Biochemist: The target is the rhamnose utilization protein RhaD from Dysgonomonas, or possibly one domain of it: MDAQESTYVKGKGYEGYIFFENHFIFGSIENQKDRYTPTIDDIDEAENILKNSIDAEMEKYCPYPCKPNGEARITKNKIKKYKRQYAGYITNDRDIIIYINLLHDNDIPKDRLKSDIVWVSDGGSNYWQIYVNITKRKLFGMSINGIA

The starting design is a 93-residue minibinder: GKLEEFEAEVKKLKKQFQKVMKRLQKELKKSKKLKEKKRVLKDMIMQAALFKKALVEKELGGKDPELAEIKKKMIEEEKEKAIKEVEEIFKNQ

Folding the sequences together gives this model.
Amino acid sequence: MDAQESTYVKGKGYEGYIFFENHFIFGSIENQKDRYTPTIDDIDEAENILKNSIDAEMEKYCPYPCKPNGEARITKNKIKKYKRQYAGYITNDRDIIIYINLLHDNDIPKDRLKSDIVWVSDGGSNYWQIYVNITKRKLFGMSINGIA
Amino acid sequence: GKLEEFEAEVKKLKKQFQKVMKRLQKELKKSKKLKEKKRVLKDMIMQAALFKKALVEKELGGKDPELAEIKKKMIEEEKEKAIKEVEEIFKNQ
């Protein structure tokens, strides 16, 4: 029996998997001092920050009238539909960062969602990523997949 | 010592990578849609690149960060080439 890779979390307007600090999930990440396993409280805080800040972050990422890939913009009212994969790390300045991989794809098996951070190279706004600095209460590093 | 710790970390990382690839191979076999097969193949390519970069970081990140970055860039270029090859194979489907 394989070691457990993540734990399930569900809260108001979100659900997904919290990946443990010893899981292989990242390539090179600047300013990463230590891996960190987010608590359930950390995730709830990160999701509140995301909900409250995503509209502004989308505007920075793609200022109106920009439409990413010609698609509708990500807004706080549209984020509930995505399954989440969460991973955490601590910066050299001791900030707690929560990486969120957001996926809207019913064809991805649950066994994969709970076991591995799923990478997709295209698919547009069905797949996007963002980082939440819960220490400073800021979003950064938003990335929406392109369309092949 | 440090060599023994490095070898233990590499062995652990390799075991984790093998588990990921095994799950992806299982998903590939069960995929019925062409889009899903393509996604899974590209995920396998990405996971291999991440594994190689993790090895480079463990071997060189503290000792020769300039060389580590060069090797990571080469791995990224290899990954991008492989992704393009998958796209070309599926182009006429």
């Amino acid at each position: 029996m394989d070691a457990q890779e993540s734990t399930y979390v569900k809260g108001k307007g979100y659900e997904g998997y919290i990946f443990f600090e010893n899981h292989f999930i990242f390539g090179s990440i600047e300013n990463q001092k230590d891996r960190y396993t987010p608590t359930i409280d950390d995730i709830d805080e990160a999701e509140n920050i995301l909900k409250n800040s995503i509209d502004a972050e989308m505007e920075k990422y793609c200022p109106y009238p920009c439409k990413p890939n010609g698609e509708a913009r990500i807004t706080k009212n549209k984020i509930k539909k995505y399954k989440r994969q969460y991973a955490g790390y601590i910066t050299n300045d001791r900030d707690i960062i929560i990486y969120i991989n957001l996926l809207h794809d019913n064809d991805i098996p649950k066994d994969r969602l709970k076991s591995d951070i799923v990478w997709v190279s295209d698919g547009g706004s069905n797949y996007w990523q963002i980082y939440v600095n819960i220490t400073k209460r800021k979003l950064f590093g938003m990335s929406i997949n392109g369309i092949a | 010592g440090k060599l023994e710790e490095f070898e233990a970390e590499v062995k652990k990382l390799k075991k984790q990578f093998q588990k990921v690839m095994k799950r992806l191979q299982k998903e590939l076999k069960k995929s019925k849609k062409l889009k899903e097969k393509k996604r899974v193949l590209k995920d396998m390519i990405m996971q291999a690149a991440l594994f190689k970069k993790a090895l480079v970081e463990k071997e060189l990140g503290g000792k020769d960060p300039e060389l580590a970055e060069i090797k990571k860039k080469m791995i990224e270029e290899e990954k991008e080439k492989a992704i393009k090859e998958v796209e070309e194979i599926f182009k006429n489907q």

How does it sit?

Structural biologist: The structures here are models, so every effect on binding is a prediction, not a measurement. The binder lies mostly against target loops. Its first helix runs from the target's F24 past D116 to R112. Its second follows the target's I117 to D122, including W119, and the third makes scattered contacts.

Biochemist: The first candidate is D43E/L50M, both in the binder's second helix. What do those residues touch?

Structural biologist: D43 forms a salt bridge with target R112, rests against W119 and hydrogen-bonds to its backbone. L50 only grazes the target around F24 and F26. With both replacements, computed binding goes up, and this becomes the template, the design that further edits build on. E43 keeps the aspartate's contacts and adds V118, while M50 reaches F26 and W119. Longer side chains may bridge the gap better, though this candidate cannot divide the credit.

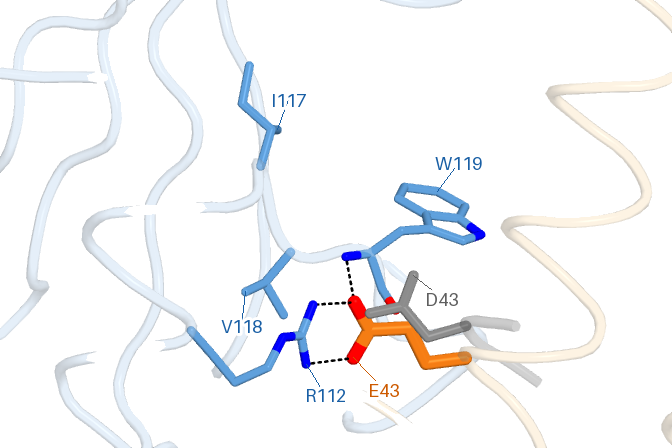
D43E beside target R112, V118 and W119, with the old side chain gray, the new one orange and target residues blue. Here and below, any dashes link polar atoms that lie close in one sampled model; only those that persist from model to model count as bonds in the text.

Biochemist: What about Q16L, in the first helix?

Structural biologist: In the template, Q16 lies against target H23 and F24 and hydrogen-bonds to the F24 backbone. The candidate is a poorer predicted binder. Leucine touches only F24 and has no amide for that bond, which probably explains the drop. We keep glutamine.

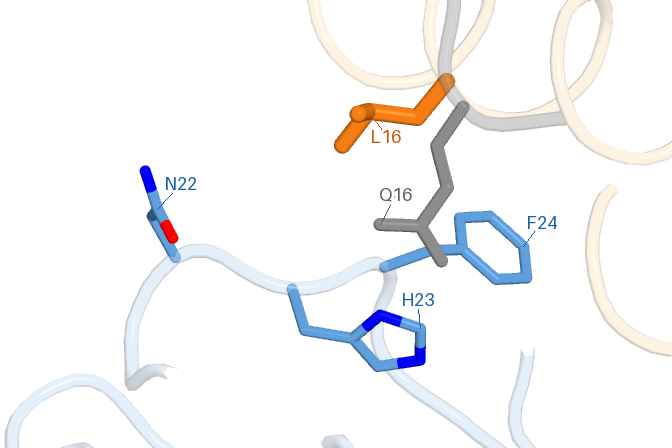
Q16L with target N22, H23 and F24.

Biochemist: E43I/M50L changes the glutamate that pairs with target R112 and the methionine on F26 and W119. How does it fare?

Structural biologist: The modelled interface deteriorates sharply, and no reliable binding arrangement emerges. The starting design accommodates L50, so suspicion falls on isoleucine, which can make neither of the glutamate's polar interactions. The template stands.

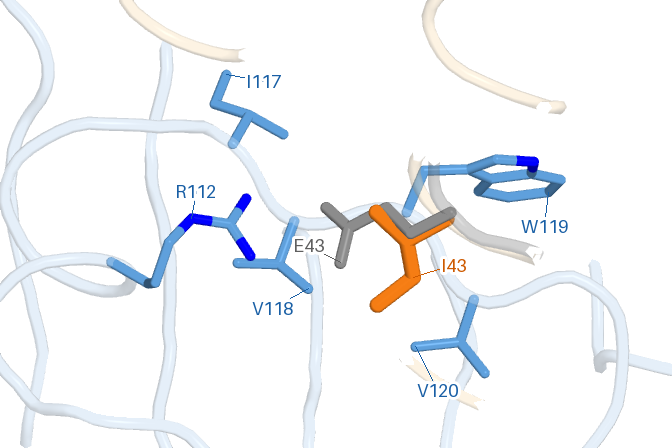
E43I overlaid on the template's pose, near target R112, V118 and W119.

Biochemist: And M46L, one helical turn along from E43?

Structural biologist: M46 contacts target W119 and S121. With leucine, predicted affinity is higher, so M46L joins the template. L46 keeps both neighbors and adds V120, and binder Q47 now leans on W119. A side chain less flexible than methionine may settle more readily against the tryptophan.

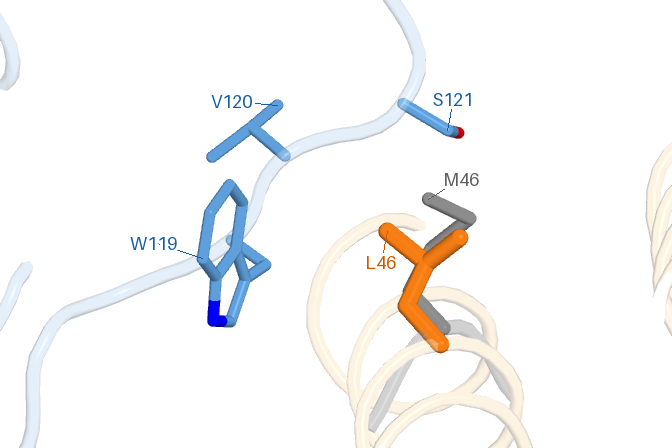
M46L against target W119, V120 and S121.

Biochemist: L46Y puts an aromatic ring where that leucine meets W119, V120 and S121. What happens?

Structural biologist: Computed binding is essentially unchanged, and leucine stays. Tyrosine touches only W119, binder Q47 loses its hydrogen bond to the target's I117 backbone, and binder I83 gains contact with W119. Covering the tryptophan seems to matter more than touching its neighbors.

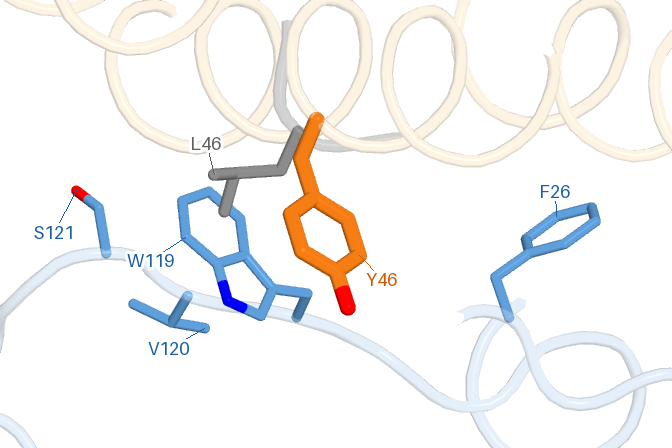
L46Y among target F26, W119, V120 and S121.

Biochemist: What does E27A do, toward the end of the first helix?

Structural biologist: E27 rests on target P109 and R112 and forms a salt bridge with that arginine. The candidate is expected to be a much weaker binder and is set aside. Alanine still touches R112 but cannot balance its charge, the likely cause. Further along, binder Q16 loses its backbone hydrogen bond, and new contacts with target F26 and D111 do not compensate.

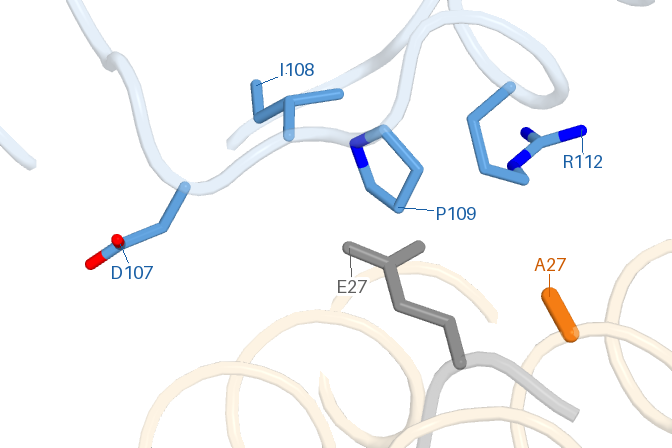
E27A near target P109 and R112.

Biochemist: E43D restores the original aspartate in the current template. The glutamate contacts target R112, V118 and W119. What follows?

Structural biologist: Predicted affinity is far lower, so E43 stays. Aspartate retains the R112 salt bridge and touches W119, but loses V118 and the backbone hydrogen bond. The charge is the same, so glutamate's extra methylene probably lets it serve all these partners in this template.

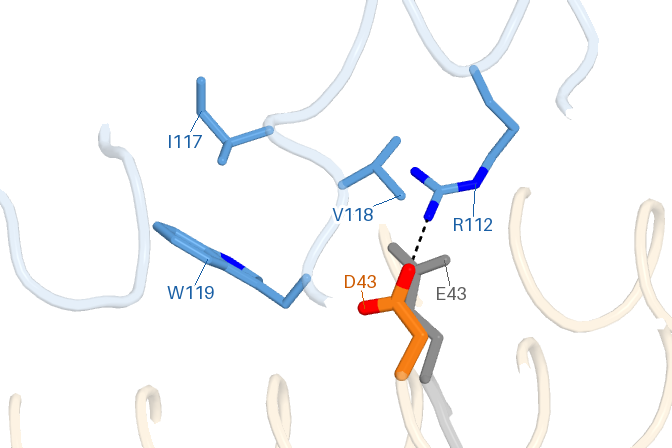
E43D with target R112, V118 and W119.

Biochemist: How about R39K, in the second helix?

Structural biologist: R39 pairs with target D105 and lies against I108 and V120, although it is close to the like-charged R112. Computed binding goes down with lysine, and we retain arginine. K39 keeps the salt bridge and hydrogen-bonds to Y127, but leaves I108 and V120. Arginine's broad, flat guanidinium group may cover that hydrophobic surface better.

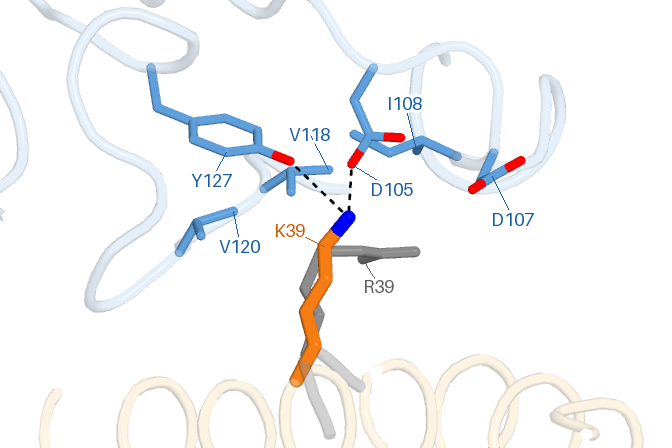
R39K among target D105, I108, V120 and Y127.

Biochemist: And E36V, near the beginning of that helix?

Structural biologist: E36 sits against target D107, acid beside acid. The candidate is a better predicted binder and becomes the template. Valine preserves the contact without the negative charge, so relief of repulsion is the likely reason.

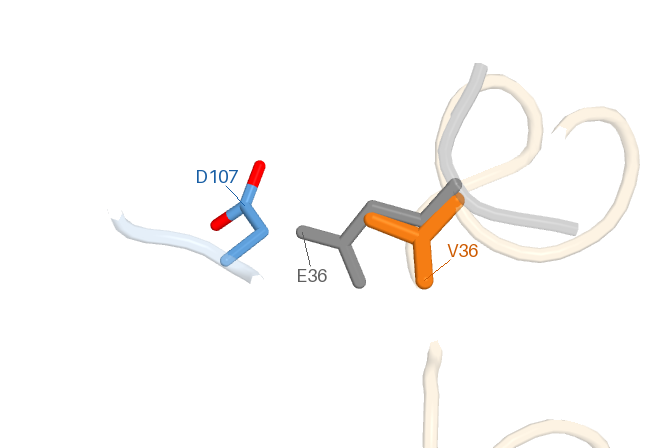
E36V next to target D107.

Biochemist: What comes of Q16L/L24I, both in the first helix?

Structural biologist: Q16 now hydrogen-bonds to target H23 as well as the F24 backbone, and L24 rests against R112. Predicted affinity is much lower, and the model cannot place the binder with confidence, so neither replacement is kept. Q16L was already unfavorable alone. L24I may add to the damage, but its share is uncertain.

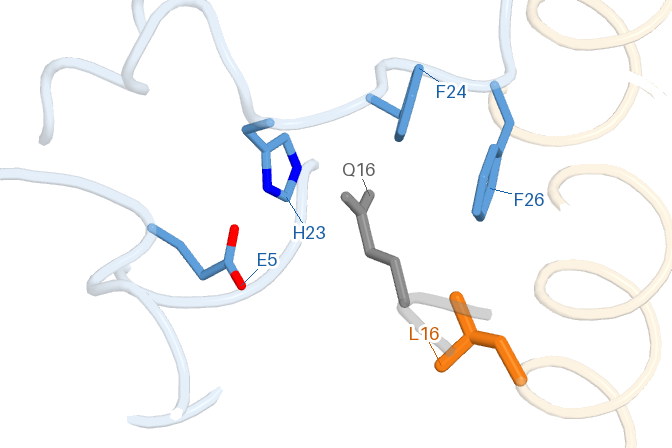
Q16L superimposed on the template's pose, near target H23, F24 and F26.

Biochemist: L24I/M74I changes that same leucine on R112, plus a third-helix methionine with no consistent target contact. What is the result?

Structural biologist: The modelled interface deteriorates greatly, and the template stays. Neither isoleucine holds a contact with the target, and binder Q16 and V20 lose interactions too. Branching close to the backbone may keep I24 from reaching R112, but I74 could also disturb the binder's own helices.

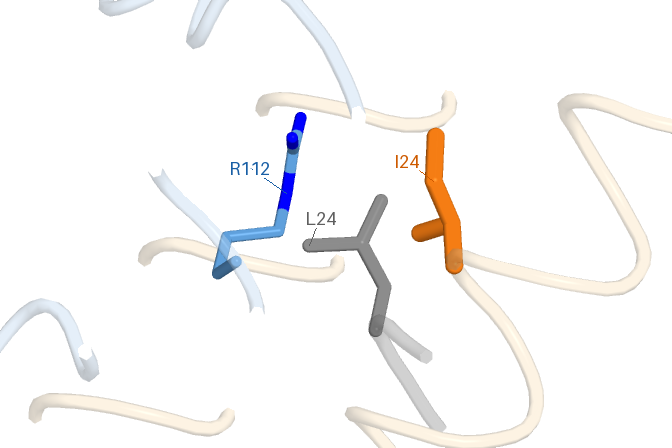
L24I beside target R112.

Biochemist: What about K35R/E77K, in the second and third helices?

Structural biologist: Neither original residue makes lasting contact with the target. Predicted affinity is about the same, so the pair is not adopted. R35 forms salt bridges with target D105 and D107, while K77 remains uninvolved. The contacts don't explain the absence of a gain.

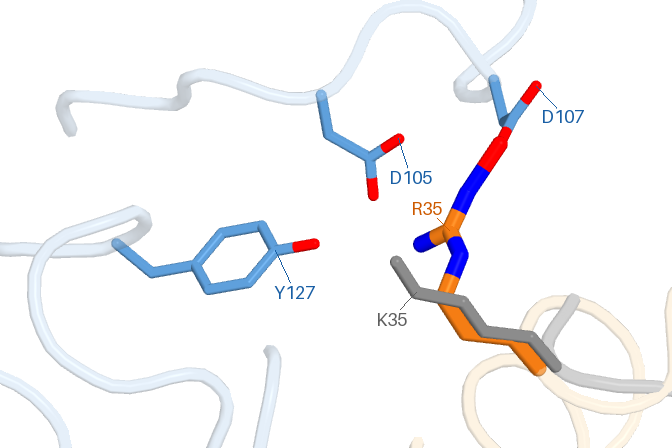
K35R near target D105, D107 and Y127.

Biochemist: E43D comes up again, now with V36 present and E43 still engaging target R112, V118 and W119. How does it compare?

Structural biologist: It is a far poorer predicted binder, so glutamate remains. Aspartate holds only the R112 salt bridge, and binder R23 loses its pairing with target D116. That again suggests reach matters alongside charge.

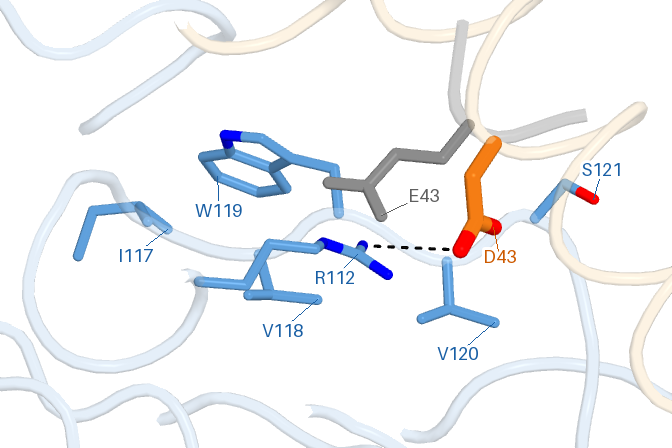
E43D with target R112 and the stretch from I117 to S121.

Biochemist: R39A/E43W replaces the arginine on target D105, I108 and V120 together with that glutamate. What do the predictions say?

Structural biologist: Computed binding goes down steeply, with no trustworthy placement of the binder, and the template is unchanged. Alanine cannot span the arginine's surface, and tryptophan puts an uncharged, bulky ring where R112 had an acidic partner. Either could be responsible.

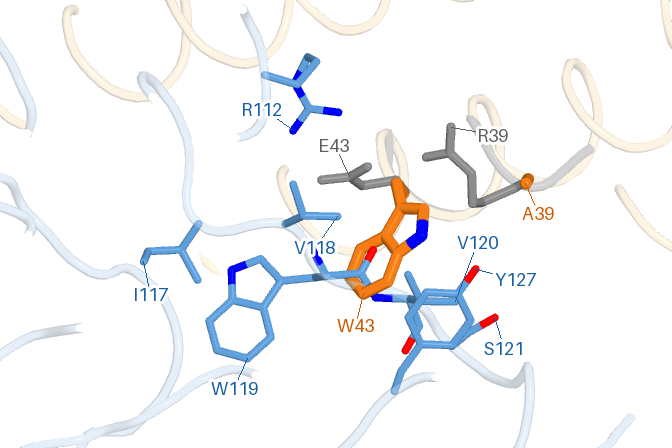
R39A/E43W laid over the template's pose, near target R112, W119, V120 and Y127.

Biochemist: And E27V/K58V?

Structural biologist: E27 touches target P109 and pairs with R112, while K58, in the second helix, only brushes F24. This is expected to be a far weaker binder, and its position on the target is unresolved, so we keep both original residues. Losing the R112 salt bridge would fit the E27A result, though K58V is not examined alone.

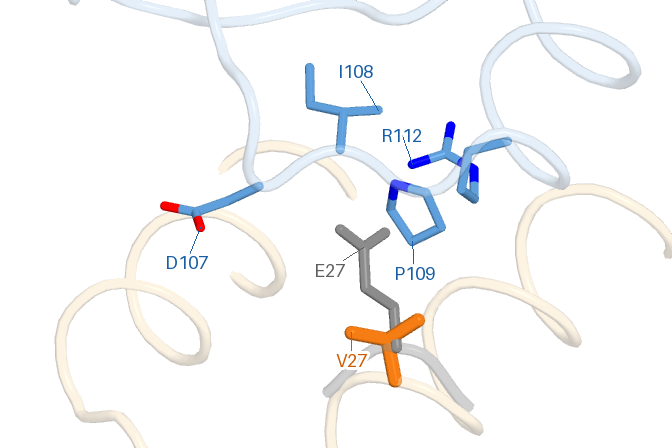
E27V overlaid on the template's pose, near target P109 and R112.

Biochemist: Q16R puts a longer, charged side chain where glutamine hydrogen-bonds to target H23 and F24. What is the effect?

Structural biologist: Predicted affinity is lower, and Q16 stays. Arginine touches both residues but hydrogen-bonds to neither. Taken with leucine, this suggests the site suits an amide of glutamine's length.

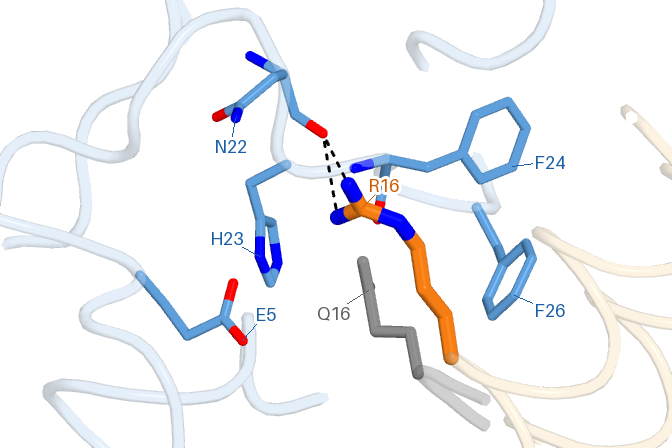
Q16R near target H23, F24 and F26.

Biochemist: Which design is best overall?

Structural biologist: The template carrying E36V/D43E/M46L/L50M. It is a far better predicted binder than the start, with a confidently modelled interface. Its sequence is: GKLEEFEAEVKKLKKQFQKVMKRLQKELKKSKKLKVKKRVLKEMILQAAMFKKALVEKELGGKDPELAEIKKKMIEEEKEKAIKEVEEIFKNQ

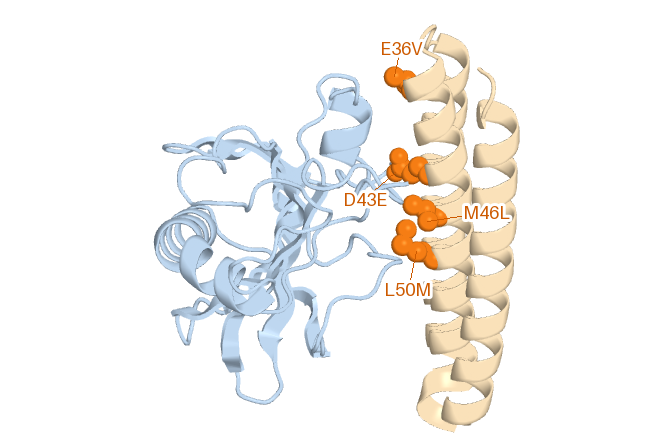
The whole final complex, with the target pale blue, the binder pale orange and side chains that differ from the start as orange spheres.

Biochemist: So what does this target want from a binder?

Structural biologist: The predictions favor acidic partners for target R112 at binder positions 27 and 43. Position 43 does best with glutamate, long enough to reach V118 and the W119 backbone too. They favor glutamine at 16 for hydrogen bonds around H23 and F24, arginine at 39 to pair with D105 while covering I108 and V120, and an uncharged residue such as valine at 36, beside D107.

Target W119 suits hydrophobic cover, with leucine or tyrosine at binder position 46. Methionine at 50 links it to F26, and leucine at 24 rests on R112, though the evidence for those two comes only from paired replacements.

The predictions argue against removing either acid facing R112, shortening E43, trading Q16's hydrogen bonds for bulk, or placing a negative charge against D107. Extra salt bridges at the edge of the interface need not improve computed binding.